# How mutations shape an antibody's interface with ThiS

The target is the sulfur carrier protein ThiS from Campylobacterota: MISVNGEIKEFKGEHISIKELLEEMSYSKGIAVALNETFVLKTKYKETIIKDGDRLDILSPVQGG

The starting binder is an antibody Fv: VH: QVQLVQSGAEVKKPGASVKVSCKASGYGSTRAPLNWVRQATGQGLEWMGWISLLLGQTGYAQKFQGRVTMTRNTSISTAYMELSSLRSEDTAVYYCARMRFEGGGASFDYWGQGTTVTVSS VL: QSVLTQPPSVSAAPGQKVTISCSGSSSNIGQDGVSWYQQLPGTAPKLLIYDTSNRPSGIPDRFSGSKSGTSATLGITGLQTGDEADYYCGTQDSSLGRTYVFGGGTKLTVL

Backbone model:
């Protein structure tokens, strides 16, 4: 289980990268991501694997202007 | 190799609902969002919304908000689109398509064969 | 109606070339990659160009794509009668976040 913007998400024992999670949620650009309260560079999205218990915060420019 | 297979044609009366299915296969088929796109005869493509098979997250086009519901069954890699309160202008071919992201935008790299829905009195 | 504007039709003789334009805005083409789709009569659309200029495997190099500012262009050289189809541009629109928009479509006739 992981948390995304405060919502708990389950998936069948799979490990996914930040890039893959963003694609599953239909994000393409204009966002910022914190993993466990630490900012993650966009160049690191593909290699950063989300682990069980991780917290992801996704900030959209539509909200942050 | 990647394949999206949709349910068969439907004939409905105004006011009814229709539920179209889209089964994905070929690669670990719960990855990437599936989108629904419709096309009335002689008209262009109209995007309806997306669903993640993995997460169940959805996003709907404003035009269909309140009438469309997208769901999935992950155990059989199948997405569903249900459209309620049907009217004659909902007569169209309904496609599911897999969305991919490369660099600066999204694209639909695989499309289902389409499902014809006819709404007639 | 269409957020992205395409000419309704274009035509040219076999062996010639055509371009198809797709005009949008800063919230879509101006900051996102453009895809192009070919729809042969009676068939589902097929991805022709992704991320503005890239061809999927199996798409011949006589199909090309580019963009400048808020406009995108599909180029087709060496026209064949089998290219007669409807062509659509598409991209995400960031003004509503995770929405997708298509152009109105262009009918290509090969005369």
């Amino acid at each position: 289980m992981i948390s995304v913007n405060g919502e708990i998400k389950e998936f069948k024992g799979e490990h996914i990268s930040i890039k893959e999670l963003l694609e599953e949620m239909s994000y393409s650009k204009g966002i910022a991501v914190a993993l466990n309260e630490t900012f993650v560079l966009k160049t690191k999205y593909k290699e950063t694997i989300i682990k069980d218990g991780d917290r992801l915060d996704i900030l959209s420019p539509v909200q942050g202007g | 190799q990647v394949q999206l297979v949709q349910s068969g044609a439907e004939v409905k009366k105004p006011g009814a609902s229709v539920k179209v299915s889209c089964k994905a296969s070929g690669y670990g088929s719960t990855r990437a969002p599936l989108n629904w796109v419709r096309q009335a005869t002689g008209q262009g493509l109209e995007w309806m919304g997306w669903i993640s098979l993995l997460l169940g997250q959805t996003g709907y086009a404003q035009k269909f908000q309140g009438r469309v519901t997208m769901t999935r069954n992950t155990s059989i890699s199948t997405a569903y689109m249900e459209l309620s309160s049907l009217r004659s202008e909902d007569t169209a071919v309904y496609y599911c398509a897999r969305m991919r992201f490369e660099g600066g935008g999204a694209s639909f790299d695989y499309w289902g064969q389409g499902t014809t829905v006819t709404v007639s009195s | 109606q269409s957020v992205l504007t395409q000419p309704p039709s274009v035509s040219a003789a076999p062996g010639q070339k055509v371009t198809i334009s797709c005009s949008g805005s800063s919230s879509n083409i101006g900051q996102d990659g453009v895809s192009w789709y070919q729809q042969l009569p009676g068939t589902a659309p097929k991805l022709l160009i992704y991320d503005t200029s890239n061809r999927p495997s199996g798409i011949p190099d006589r199909f090309s794509g580019s963009k400048s500012g808020t406009s995108a262009t599909l180029g087709i050289t060496g026209l064949q009668t089998g290219d007669e189809a409807d062509y659509y541009c598409g991209t995400q629109d960031s003004s509503l976040g995770r929405t997708y928009v298509f152009g109105g479509g262009t009918k290509l006739t090969v005369l």

Heavy- and light-chain residues carry the prefixes H: and L:, target residues have none, and numbering runs sequentially along each chain. The site centres on a helix bearing Glu20, Glu23, Glu24 and Met25, and on the loop from Ser26 to Lys29. The heavy chain covers the helix and reaches Lys9 on a strand, while the light chain mainly meets the loop.

All structures and binding effects here are computed, and none has been tested experimentally. Each variant is made from, and compared with, the best design so far, called the reference.

## Variant 1

How does H:Gln57Leu affect complex formation?

Complex formation is predicted to be disfavoured. H:Gln57, in CDR-H2, hydrogen-bonds to Lys9. Leucine's side chain cannot accept that bond, a likely cost, though the variant cannot be placed reliably. Glutamine stays.

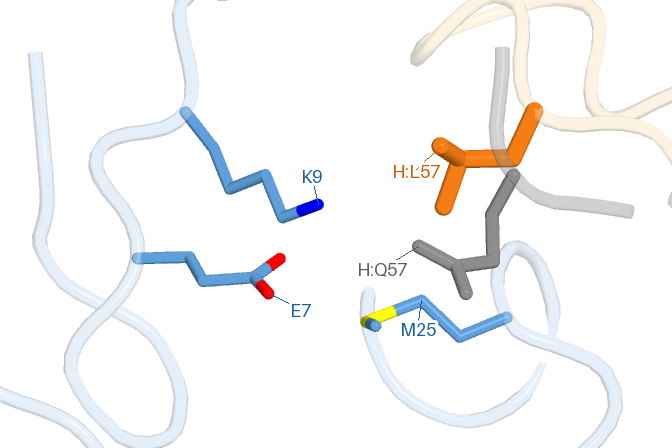
H:Gln57Leu near Glu7, Lys9 and Met25, with the old side chain gray, the new one orange and target residues blue. Throughout, dashed lines are the polar contacts of just the one model drawn; the text goes by what most predictions agree on, which may be fewer bonds.

## Variant 2

What happens to binding with H:Ser52Asp?

Predicted binding decreases, so serine stays. H:Ser52, in CDR-H2, hydrogen-bonds to Glu24. No dependable pose emerges with aspartate, whose negative charge would probably repel that glutamate.

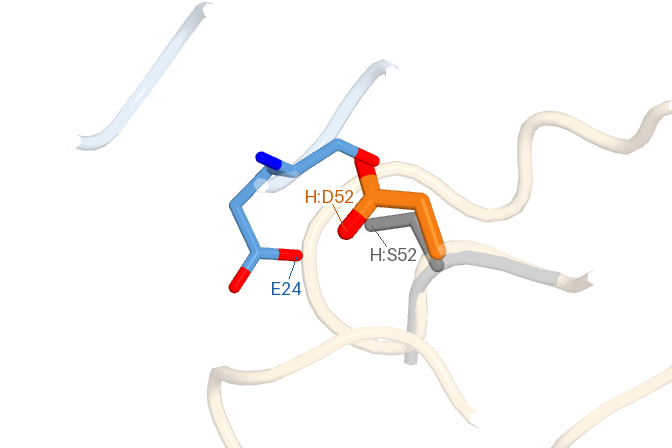
H:Ser52Asp laid onto the reference pose beside Glu24.

## Variant 3

Does H:Leu54Tyr lose affinity for the target?

Yes, predicted affinity falls, and leucine is retained. This CDR-H2 residue rests against Phe11 and Glu24. Tyrosine may be too bulky for the spot, but the variant's model is too uncertain to confirm it.

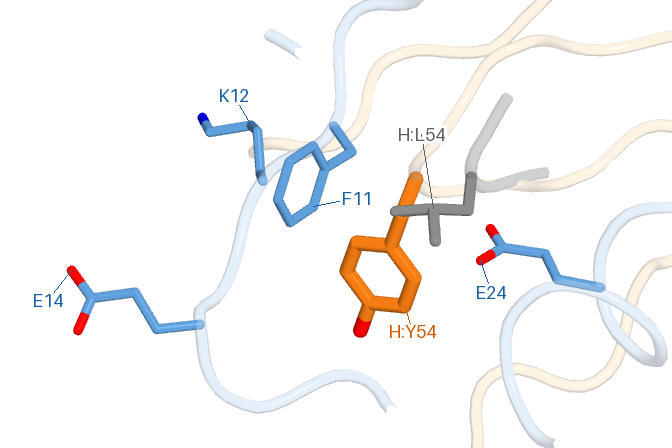
H:Leu54Tyr among Phe11, Lys12, Glu14 and Glu24.

## Variant 4

Would H:Ser52Gly be a stronger or a weaker candidate?

Neither: it is predicted to be about equivalent, so the reference stands. Serine's hydrogen bond to Glu24 disappears, as does a backbone bond between H:Ala32 and Glu24. However, H:Leu53 and H:Leu54 gain backbone hydrogen bonds to the same glutamate, which may compensate.

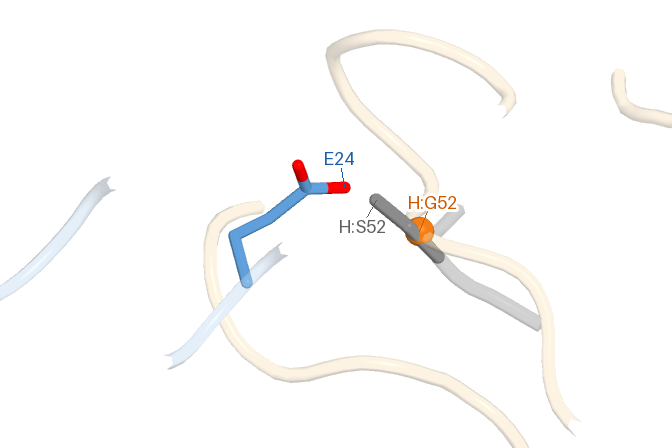
H:Ser52Gly beside Glu24.

## Variant 5

What does H:Gln57Asp do to complex formation?

Complex formation is predicted to be favoured. The hydrogen bond to Lys9 becomes a salt bridge, although H:Phe101 loses its contact with Ser28. Aspartate outperforms glutamine here and leucine trails it, suggesting that complementing the lysine's charge matters. This variant becomes the reference.

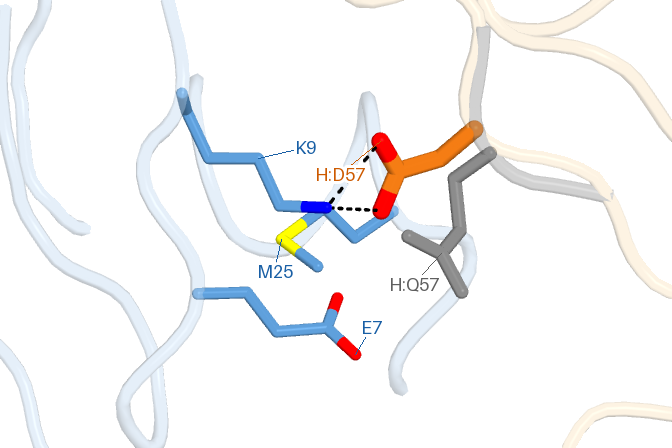
H:Gln57Asp near Glu7, Lys9 and Met25.

## Variant 6

How does binding respond to H:Arg31Leu/H:Phe101Ile/L:Thr52Asn/L:Gln92Ser?

Predicted binding drops sharply, and none is kept. In the reference, H:Arg31 forms salt bridges with Glu14 and Glu20, H:Phe101 lies against Glu23 and Ser26, and L:Gln92 hydrogen-bonds to the Ser26 backbone. L:Thr52 makes no lasting contact. Removing a charge and a ring while shortening a polar side chain may add up, but no reliable pose results and the blame cannot be divided.

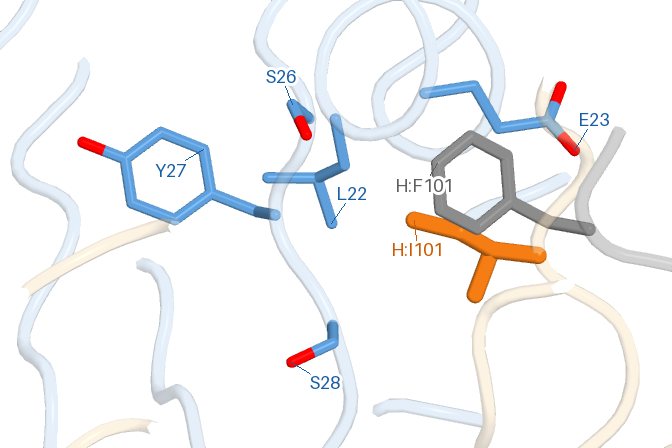
H:Phe101Ile with Leu22, Glu23, Ser26, Tyr27 and Ser28.

## Variant 7

Does H:Arg31Lys cost affinity?

No, predicted affinity is roughly preserved. At this CDR-H1 position, lysine keeps the salt bridge to Glu14 but only leans against Glu20. Either positive side chain seems to suit this acidic patch. The reference keeps arginine.

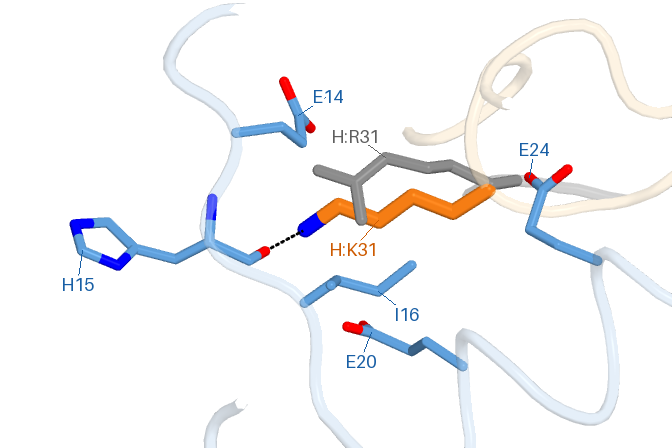
H:Arg31Lys with Glu14, His15, Ile16, Glu20 and Glu24.

## Variant 8

Is L:Arg98Phe a stronger or a weaker candidate?

Weaker, by prediction, so arginine remains. From CDR-L3, it hydrogen-bonds to the Met25 backbone and lies along Ser26 and Tyr27. Phenylalanine's placement is unresolved, but its ring lacks a hydrogen-bond donor, which could explain the decline.

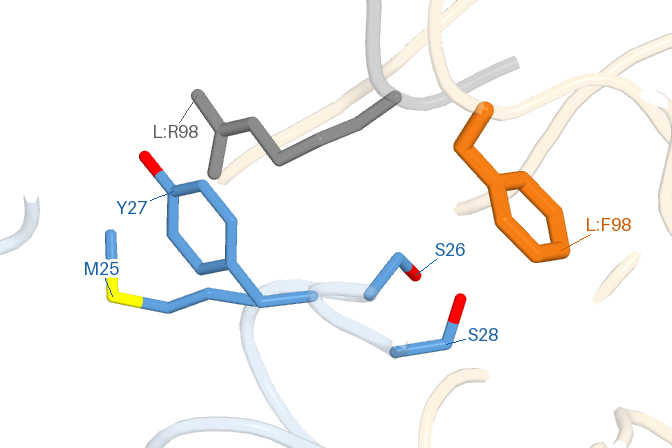
L:Arg98Phe beside Met25, Ser26, Tyr27 and Ser28.

## Variant 9

How does H:Met99Gln/L:Gln31Tyr/L:Asp32Gln/L:Arg98Val affect complex formation?

Complex formation is predicted to be strongly disfavoured, and the reference holds. The first three positions only graze the target loop beforehand, whereas L:Arg98 bonds to the Met25 backbone, as valine's side chain cannot. That makes it a suspect, though the variant has no trustworthy pose and no mutation is isolated.

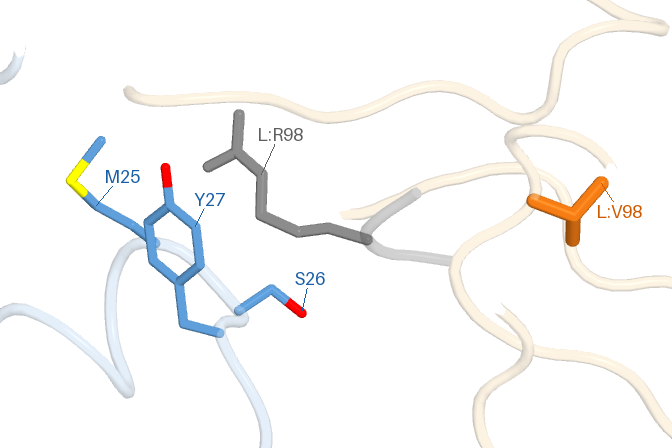
L:Arg98Val laid onto the reference pose beside Met25, Ser26 and Tyr27.

## Variant 10

What happens to binding when H:Gly104Asp is introduced?

Predicted binding increases. Glycine at this CDR-H3 position hardly reaches Lys29, while aspartate settles against it and forms a salt bridge. Pairing another target lysine with an acid plausibly accounts for the gain. The mutation joins the reference.

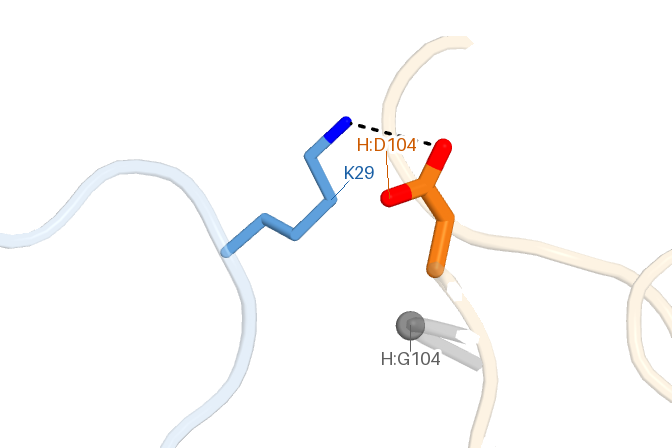
H:Gly104Asp beside Lys29.

## Variant 11

Does H:Phe101Val lose affinity?

Yes, the predicted loss is large, so phenylalanine stays in CDR-H3. Valine still touches Glu23 and adds backbone hydrogen bonds to Lys19 and Glu23. Nearby, H:Met99 meets Ser26, H:Arg100 pairs with Glu23, H:Asp104 trades Lys29 for Lys42, and L:Gln92 leaves Ser28. The new contacts do not explain the loss; perhaps the ring supports a better overall arrangement.

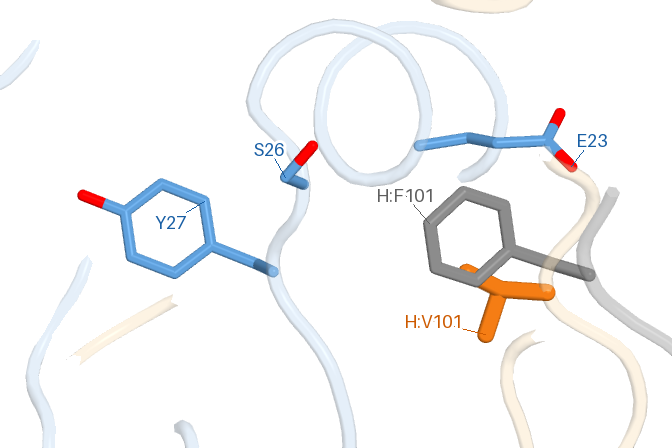
H:Phe101Val with Glu23, Ser26 and Tyr27.

## Variant 12

Would H:Arg31Pro/L:Gln92Ser/L:Leu96Ser/L:Arg98Asn be stronger or weaker?

Much weaker, the prediction says, and the set is discarded. It replaces the side chains that bond to Glu14 (H:Arg31), the Ser26 backbone (L:Gln92) and the Met25 backbone (L:Arg98), while L:Leu96 has no consistent partner. Proline might also distort CDR-H1, but the bound geometry and each mutation's share are unclear.

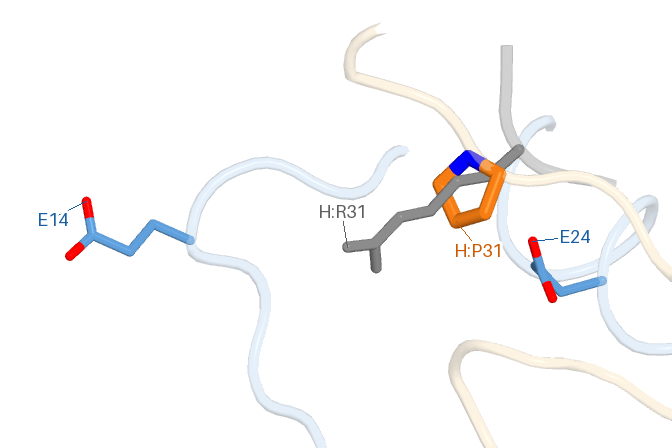
H:Arg31Pro near Glu14 and Glu24.

## Variant 13

What does H:Ala32Gly mean for complex formation?

Complex formation is predicted to be favoured. Alanine only brushes Glu24 in the reference, whereas glycine makes a backbone hydrogen bond to it, perhaps because CDR-H1 can sit closer. H:Leu55 also gains contact with Glu24, though H:Asp57 now lies near the like-charged Glu7. Glycine is carried forward.

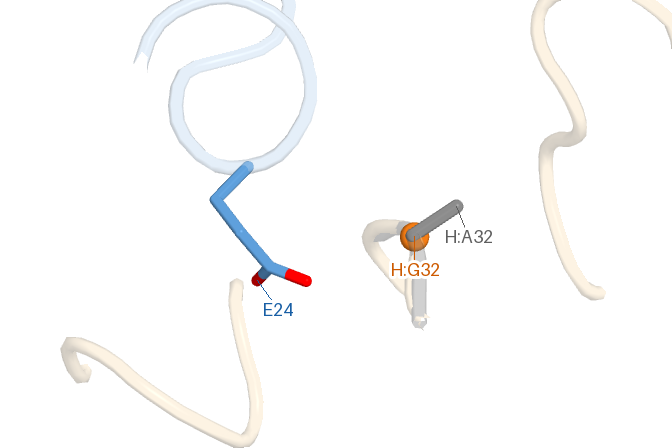
H:Ala32Gly beside Glu24.

## Variant 14

How does binding change with H:Phe101Trp?

Predicted binding decreases, leaving the reference unchanged. Tryptophan keeps the Glu23 contact, reaches Leu22 and gains backbone hydrogen bonds to Lys19 and Glu23. However, H:Arg100 ends up near the positive Lys19, which may offset those additions. With valine also worse, phenylalanine's size and shape appear to fit better.

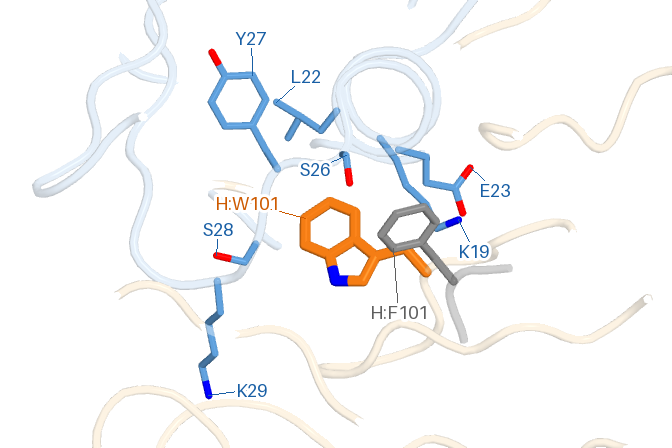
H:Phe101Trp with Lys19, Leu22, Glu23 and Ser26 through Lys29.

## Variant 15

Does L:Asp32Asn/L:Gln92Arg/L:Ser94Asp/L:Gly97Ser lose affinity?

No, it is predicted to gain affinity, and it becomes the reference. In CDR-L3, L:Arg92 keeps the bond to the Ser26 backbone and adds hydrogen bonds to Ser26 and Ser28. L:Ser97 rests on Val62, where glycine had no steady contact. L:Asn32 and L:Asp94 remain peripheral. The heavy chain gains packing against Glu14, Ser26 and Ser28 but loses the H:Asp104 salt bridge to Lys29. Arginine's extra donors may help, although no single mutation can be credited.

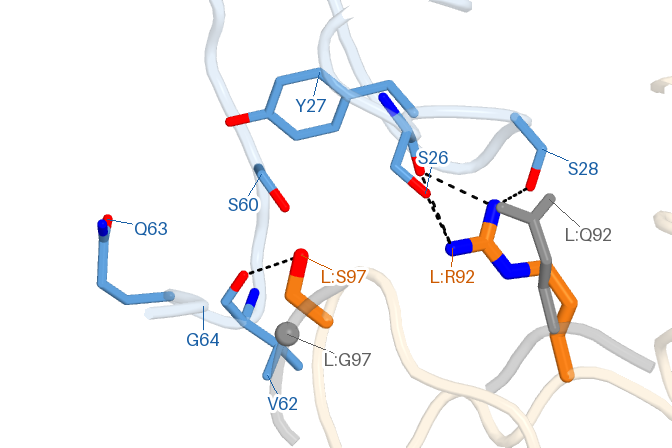
L:Gln92Arg/L:Gly97Ser with Ser26 through Ser28, Ser60 and Val62 through Gly64.

## What does this target want from a binder?

Variant 15, which also carries H:Ala32Gly/H:Gln57Asp/H:Gly104Asp, is the best overall. It is predicted to bind far better than the start, with a confidently modelled interface.

Its sequence is: VH: QVQLVQSGAEVKKPGASVKVSCKASGYGSTRGPLNWVRQATGQGLEWMGWISLLLGDTGYAQKFQGRVTMTRNTSISTAYMELSSLRSEDTAVYYCARMRFEGDGASFDYWGQGTTVTVSS VL: QSVLTQPPSVSAAPGQKVTISCSGSSSNIGQNGVSWYQQLPGTAPKLLIYDTSNRPSGIPDRFSGSKSGTSATLGITGLQTGDEADYYCGTRDDSLSRTYVFGGGTKLTVL

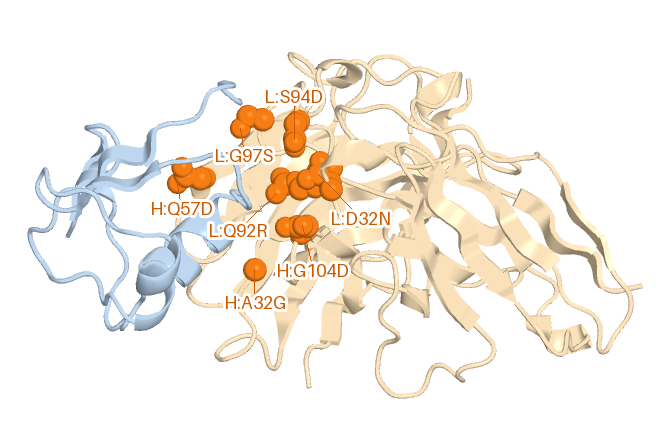
The final complex, with the target pale blue, the binder pale orange and side chains that differ from the start as orange spheres.

The predictions favour complementary charges around the site: a positive side chain at H:31 for Glu14 and Glu20, and aspartate at H:57 for Lys9. Aspartate at H:104 helps when introduced, though its bridge to Lys29 does not persist. Around Glu24, they favour small, uncharged residues that allow hydrogen bonding, namely glycine at H:32 and serine or glycine at H:52.

H:Trp50, H:Leu54, H:Leu55 and H:Phe101 supply most of the packing. Long hydrogen-bond donors suit the stretch from Met25 to Ser28: L:Arg98 and, as part of a combined change, L:Arg92.

The predictions argue against aspartate at H:52, tyrosine at H:54, leucine at H:57, phenylalanine at L:98, and valine or tryptophan at H:101, where extra contacts do not make a better design.